Scientist: A tyrosine stands out on a helix of our target, NADH-quinone oxidoreductase subunit NuoE from Methanobacteriales, and an 86-residue minibinder lies across it.

The target sequence is: MKVLNKILSRYSGKKSDLVPLLQEIQSEYGYLSEELMKEVSHFTNVPESEIYGVATFYTQFRFIPKGKKHISVCTGTACHVTGAQQIIEGMERHLNIKEGETTPDEEYSLESVGCLGCCALAPAAMVNDEIKSKLSLRNIKKLFKGYKPPESSK

The starting binder is: GPLEAYRRRISVFMRMAKRMKDPESPEHLKNLMLDILKGISVEDGIRIMEEAYREWEERYKHTGNKGYLVSLKVAEDVLKELRALL

This is the structural model for those sequences.
Amino acid sequence: MKVLNKILSRYSGKKSDLVPLLQEIQSEYGYLSEELMKEVSHFTNVPESEIYGVATFYTQFRFIPKGKKHISVCTGTACHVTGAQQIIEGMERHLNIKEGETTPDEEYSLESVGCLGCCALAPAAMVNDEIKSKLSLRNIKKLFKGYKPPESSK
Amino acid sequence: GPLEAYRRRISVFMRMAKRMKDPESPEHLKNLMLDILKGISVEDGIRIMEEAYREWEERYKHTGNKGYLVSLKVAEDVLKELRALL
């Protein structure tokens, strides 16, 4: 909490501070955990439910921890035309999760994002900081070689 | 429409409930969801929660991931309290 207190000290605790405060907290912690949201609620005197209402309006905010390998599939126009949805569904099958989720062992997380700015590479995704290009159902299998998702009862 | 924002908020809480390890967190999330839903009619809140329940039940059926059962229990408890207001 020492880092959080340094962040909070730069703000007056008014409701108008909420979005920039949450942005800085997420930049530092990676996502907006329940504990962090309780602390923001205490600091601003805004009810937690209202803070979640504000935060969920902005698609940039994340409420689930990222997996060790965070996958962001581009759904911009070029990637959509070249099959980004099929790629997302293939990854969901390999990871046994849905888009917007993180595997129970926190090894992978999957999300869709807008344009990555690499139309010539479509369908494209980012795995952490590395761009993967010209994805297909065949070549995404290589991303998950040796991985067995937990909770696979069938 | 204006209800879409509430659907998004509920979806966030359903995903959070799936990952909870603290035994007191389901009750806290239930109360957060109830508080959020005070911004709309009880009937619309019930409709939104029933939609979320059905969606997450399908996720459970397709994945077998028992974390979805936590989400479903929270949604069920929210529905129980909303229906008691009618």
């Amino acid at each position: 909490m020492k880092v959080l207190n340094k962040i909070l000290s730069r703000y007056s605790g008014k409701k108008s501070d909420l979005v920039p405060l949450l942005q800085e907290i997420q930049s530092e912690y990676g996502y907006l955990s329940e504990e962090l949201m309780k602390e923001v609620s205490h600091f601003t005197n805004v009810p937690e439910s209202e803070i979640y209402g504000v935060a969920t309006f902005y698609t940039q905010f994340r409420f689930i921890p990222k997996g060790k390998k965070h996958i962001s599939v581009c759904t911009g126009t070029a990637c959509h035309v070249t099959g980004a949805q099929q790629i997302i569904e293939g990854m969901e099958r390999h990871l046994n999760i849905k888009e917007g989720e993180t595997t129970p062992d926190e090894e992978y997380s999957l999300e869709s994002v807008g344009c990555l700015g690499c139309c010539a590479l479509a369908p494209a995704a980012m795995v952490n900081d590395e761009i993967k290009s010209k994805l297909s159902l065949r070549n995404i299998k290589k991303l998950f070689k040796g991985y067995k998702p937990p909770e696979s009862s069938k | 429409g204006p209800l879409e924002a509430y659907r998004r908020r509920i979806s966030v809480f359903m995903r959070m409930a799936k990952r909870m390890k603290d035994p007191e967190s389901p009750e806290h999330l239930k109360n957060l969801m109830l508080d959020i839903l005070k911004g709309i009619s009880v009937e619309d809140g019930i409709r939104i929660m029933e939609e979320a329940y059905r969606e997450w039940e399908e996720r459970y059926k397709h994945t077998g991931n028992k974390g979805y059962l936590v989400s479903l229990k929270v949604a069920e408890d929210v529905l129980k309290e909303l229906r008691a207001l009618l």

Colleague: Every structure and outcome here is computed rather than measured. Mutations are always in the binder, and each candidate is compared with the incumbent, the best design so far.

Scientist: Does binding get worse or better with V12I and I36R?

Colleague: Worse, most likely. V12 in the binder's first helix rests against target T56 and F63, and I36 in the second against target S49. The candidate cannot be placed reliably, so crowding by the larger side chains is only a guess.

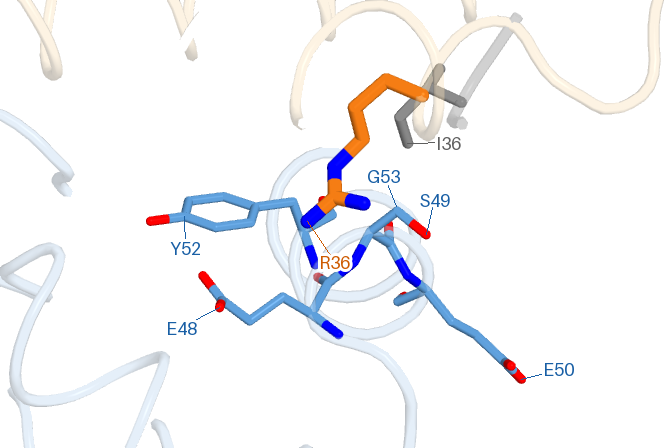
I36R laid onto the earlier pose near target S49 and Y52, with the old side chain gray, the new one orange and target residues blue. Each close-up shows one of several predicted models, with close polar atoms joined by dashes; the text follows the consensus of the predictions, so the two can differ.

Scientist: Does R19Q make a better or a worse binder?

Colleague: A far better one, by prediction, and it becomes the incumbent. In the first helix, glutamine keeps arginine's packing against target I64, P65 and T102 and its hydrogen bonds to the T102 and T103 backbone. The salt bridge to target E106 goes, while binder K18 gains a bond to the target T102 backbone. A shorter, neutral side chain may simply fit this loop better.

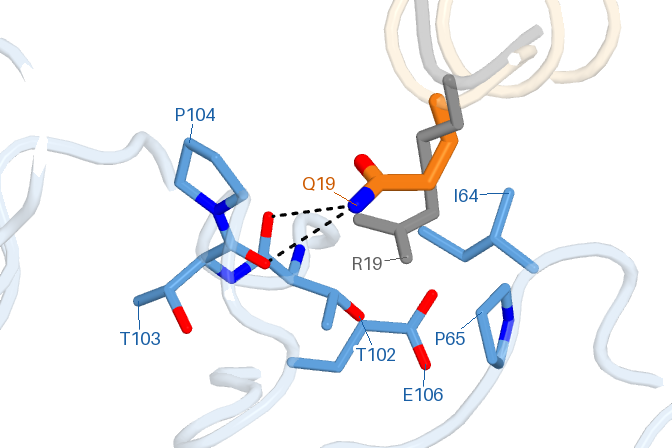
R19Q beside target I64, P65, T102, T103 and E106.

Scientist: With M16Q and G64K, would the binder hold on more firmly?

Colleague: No, far less firmly, the prediction says, and no dependable pose emerges. M16 in the first helix lies against target E34, Y52 and F63, whereas binder loop residue G64 only grazes target E151. I suspect a polar amide suits those aromatic rings poorly, but the mutations aren't separated.

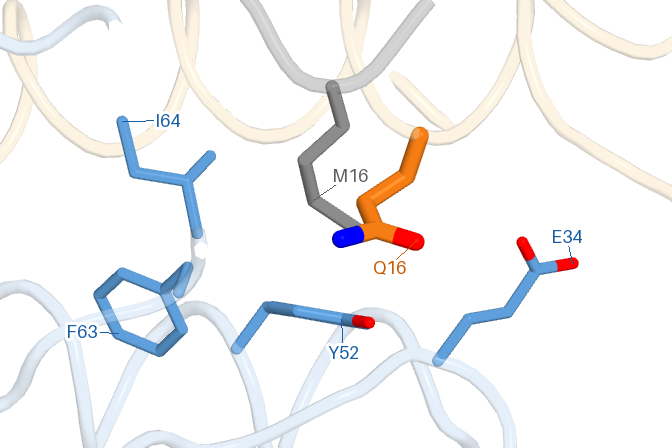
M16Q among target E34, Y52 and F63.

Scientist: True or false: the candidate with M20E and H62E binds less tightly than the incumbent.

Colleague: False; it is predicted to bind more tightly, and both mutations carry forward. In the third helix, H62 hardly reaches target N96, while E62 forms a salt bridge with target K98. Loop residue M20 brushes target E34, and E20 puts a like charge there. The bridge is the more obvious benefit, though neither mutation is isolated.

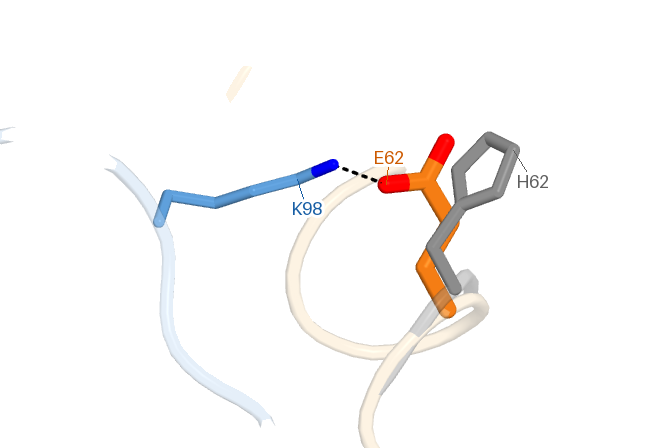
H62E beside target K98.

Scientist: Is binding worse or better with G64N and N65Y?

Colleague: Worse, most likely. In this binder loop, position 64 skims target E151 either way. N65 scarcely meets target P104, while Y65 packs against both P104 and E151. That added contact doesn't explain the decline.

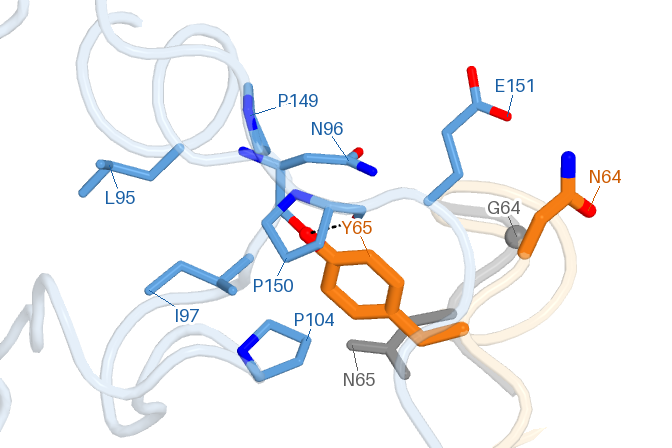
G64N and N65Y near target N96, P104 and E151.

Scientist: Do F13L and L85K give a better or a worse binder?

Colleague: A far worse one, as modelled. Position 85, in the fourth helix, has no steady target contact either way. L13 in the first helix still meets target Y52, but the pose shifts, and binder Q19 loses target P65 and its T103 backbone bond. Leucine may be a poor substitute for a ring against tyrosine, though L85K could disturb the fold.

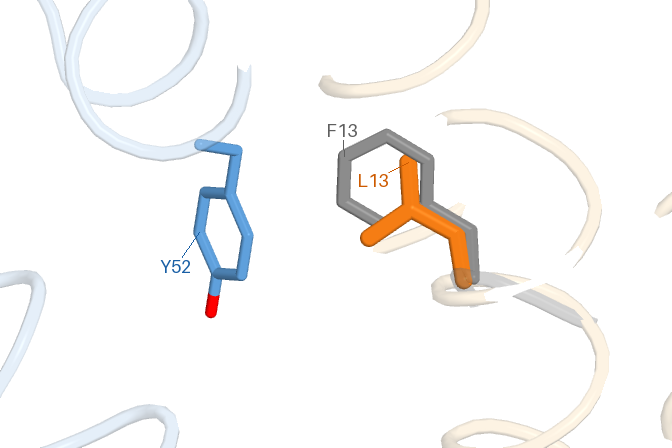
F13L against target Y52.

Scientist: Would T63V hold the target more firmly?

Colleague: No, less firmly, by prediction. T63 ends the third helix, packing against target N96 and hydrogen bonding to it through its own backbone. Valine extends the packing to target I97 and K98, but that bond disappears. Since it involves the backbone, a small local shift may be responsible.

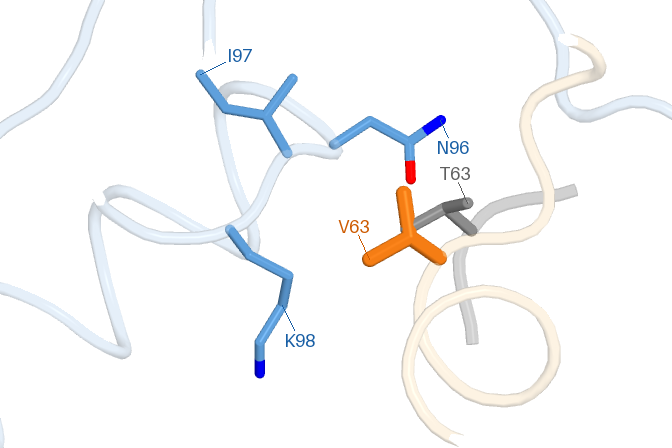
T63V beside target N96, I97 and K98.

Scientist: True or false: F13M with S25H binds less tightly than the incumbent.

Colleague: True, far less tightly in the prediction. M13 still touches target Y52, and H25 in the second helix keeps serine's hydrogen bond to target E34. Yet binder Q19 again loses its bond to target T103. The missing ring is a recurring suspect, although histidine's bulk could contribute.

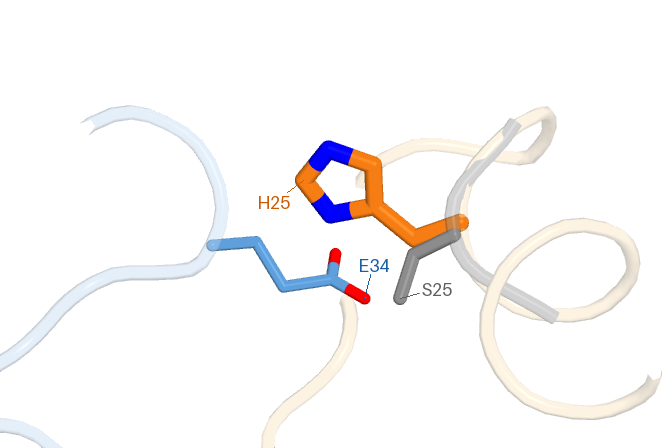
S25H beside target E34.

Scientist: Does binding get worse or better with R8M and T63L?

Colleague: Worse, most likely. R8 in the first helix donates a hydrogen bond to the target T56 backbone, which methionine cannot do. L63 keeps the contacts with target N96 and adds I97 and K98, while binder Q19 loses its bond to target T103. The extra packing apparently doesn't repay the lost bonds.

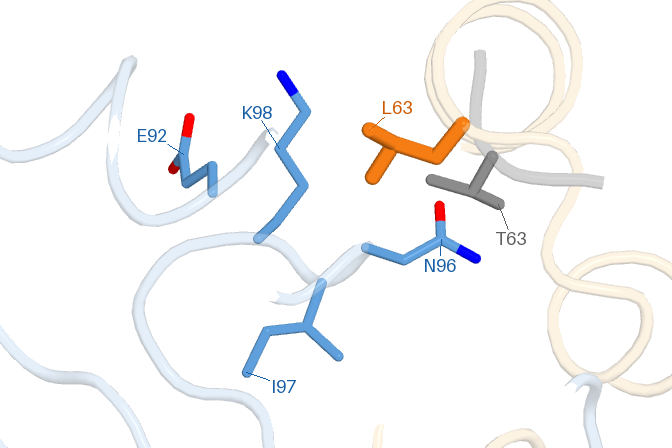
T63L near target N96, I97 and K98.

Scientist: Is it a better or a worse binder with F13L and M16Q together?

Colleague: A far worse binder is predicted, with no trustworthy pose. Both original side chains lie against target Y52, and M16 also meets target E34 and F63. The result fits a need for nonpolar cover there, without showing which mutation costs more.

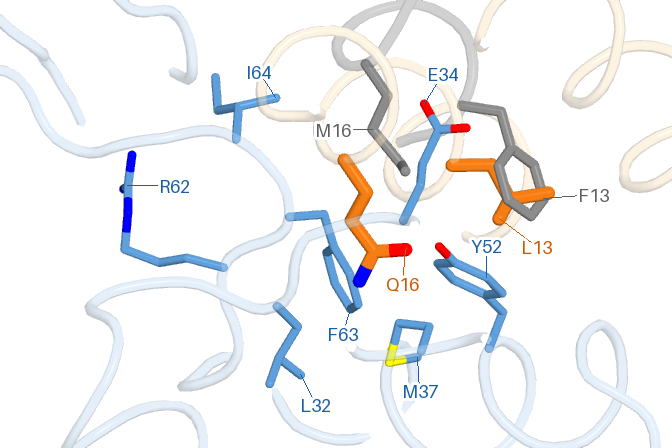
F13L and M16Q laid onto the earlier pose near target E34, Y52 and F63.

Scientist: Would E20K give a firmer hold?

Colleague: No, a weaker one is expected. Lysine turns the like-charge pairing with target E34 into a salt bridge, but binder S25 loses its hydrogen bond to E34, and Q19 loses target P65 and T103. The new pair seems to come at its neighbors' expense.

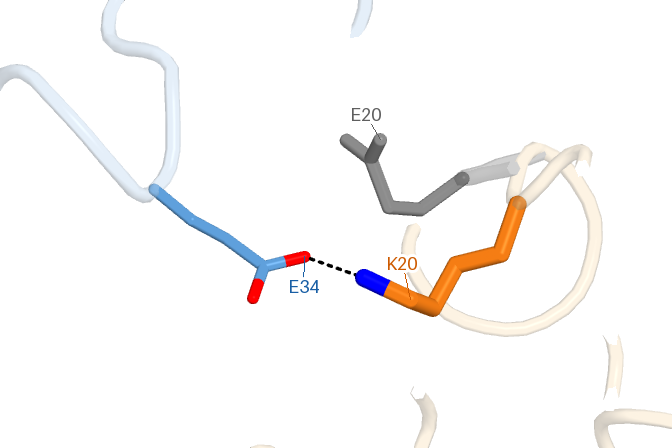
E20K beside target E34.

Scientist: True or false: L29G with D35S binds less tightly than the incumbent.

Colleague: True, far less tightly by prediction, and its placement is uncertain. In the second helix, L29 leans on target E34, while D35 packs against target S49 and hydrogen bonds to it. Glycine removes a side chain and can loosen a helix, and serine has less reach than aspartate. Either could matter.

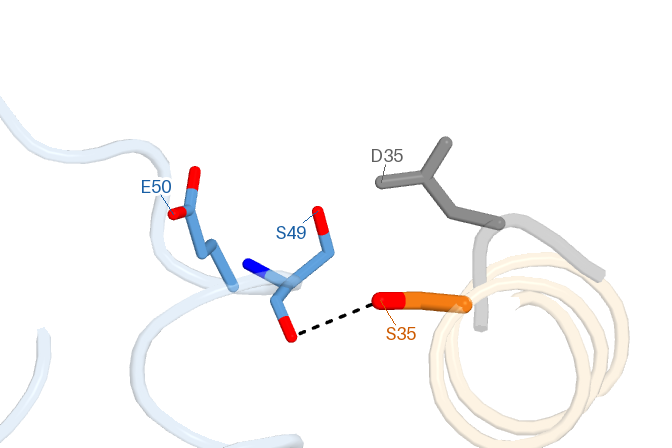
D35S near target S49 and E50.

Scientist: Is binding worse or better with R9A?

Colleague: Most likely neither, so the incumbent stays. R9 in the first helix lies over target G53 and T56, and alanine keeps only T56. Binder Q19 also loses target P65, and D35 its bond to target S49. The long side chain appears dispensable.

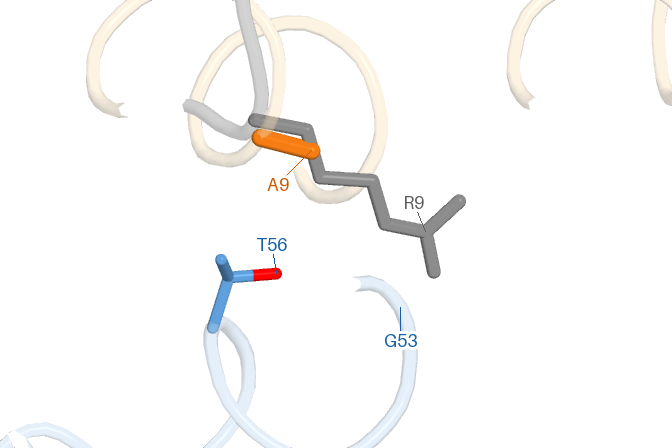
R9A beside target G53 and T56.

Scientist: Do Q19R and E62K make a better or a worse binder?

Colleague: A far worse one, as computed. R19 regains the salt bridge to target E106 but loses T102 and T103, and binder K18 loses its bond to target T102. Meanwhile K62 faces target K98 with a like charge in place of a bridge. Both changes plausibly hurt.

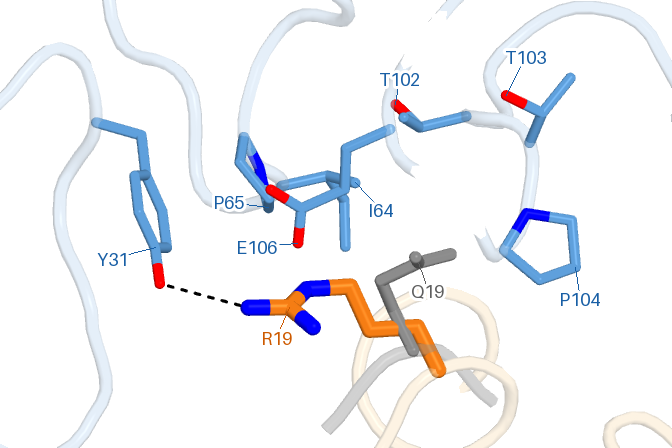
Q19R among target I64, P65, T102, T103 and E106.

Scientist: With K18Y, would the binder hold on more firmly?

Colleague: No, far less firmly, by prediction. K18 in the first helix forms a salt bridge with target E101 and a hydrogen bond to the T102 backbone. Tyrosine makes neither, merely brushing that loop, and binder Q19 switches its bond from target T103 to T102. A flexible, positive side chain seems to belong here.

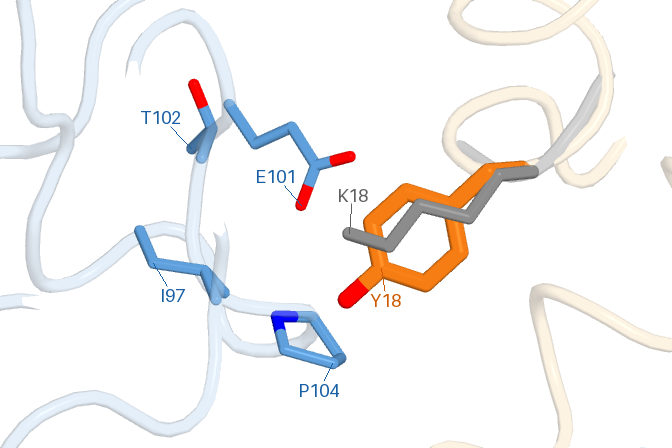
K18Y near target I97, E101, T102 and P104.

Scientist: True or false: R15T with Y68Q binds less tightly than the incumbent.

Colleague: True; predicted binding is far weaker, without a reliable pose. R15 in the first helix lies along target G100 and E101, while Y68 in the fourth packs against E101 and hydrogen bonds to it. Smaller replacements probably leave that glutamate less enclosed.

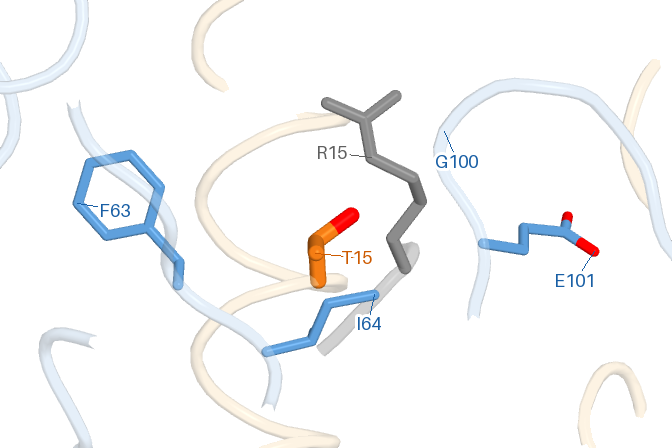
R15T laid onto the earlier pose near target G100 and E101.

Scientist: Does binding get worse or better with T63V and G67R?

Colleague: Better, most likely, and both are kept. G67 in the fourth helix has no steady contact, whereas arginine reaches target P104 and E151. V63 retains the backbone bond to target N96 and adds I97. Binder K21 gains a bond to the target P104 backbone, and binder Y60 and G64 engage target S153. Since T63V alone fares worse against the same incumbent, G67R appears to drive the gain, at least alongside valine.

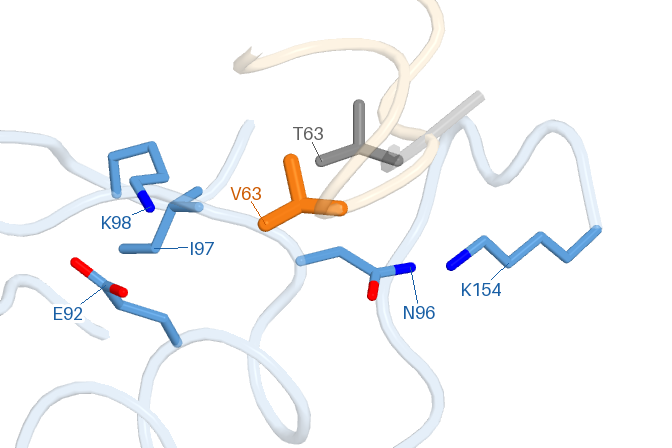
T63V near target N96, I97, K98 and K154.

Scientist: Which candidate ranks best overall?

Colleague: That one, carrying R19Q, M20E, H62E, T63V and G67R. It is predicted to bind far better than the start, with a confidently modelled interface.

Its sequence is: GPLEAYRRRISVFMRMAKQEKDPESPEHLKNLMLDILKGISVEDGIRIMEEAYREWEERYKEVGNKRYLVSLKVAEDVLKELRALL

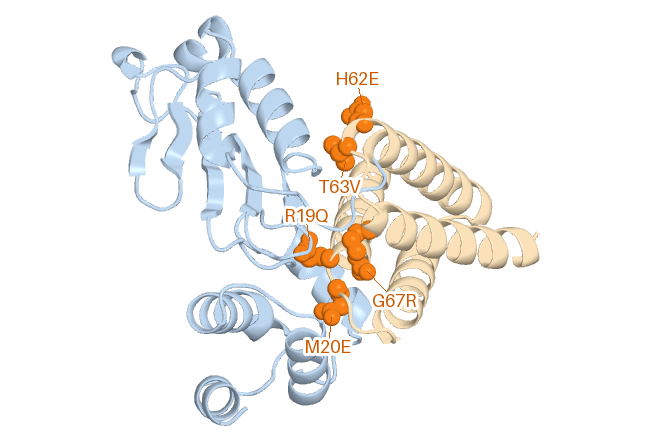
The final complex, with the target pale blue, the binder pale orange and side chains that differ from the start as orange spheres.

Scientist: So what does this target want from a binder?

Colleague: The predictions favor nonpolar cover over target Y52 and F63, supplied by binder V12, F13, M16 and L32. Around target E101 to T103, they favor lysine at binder position 18 and glutamine over arginine at 19, both supported by single mutations. Paired mutations suggest keeping binder R15 and Y68 around target E101, an acid at binder position 62 facing target K98, and arginine at 67 reaching target P104 and E151. Binder position 9 tolerates alanine.

They argue against replacing the ring at binder position 13, making 16 polar or putting glycine at 29, though none of those is tested alone. They also warn against judging a contact in isolation: here, candidates that add a salt bridge or packing while losing existing hydrogen bonds are generally predicted to bind more weakly.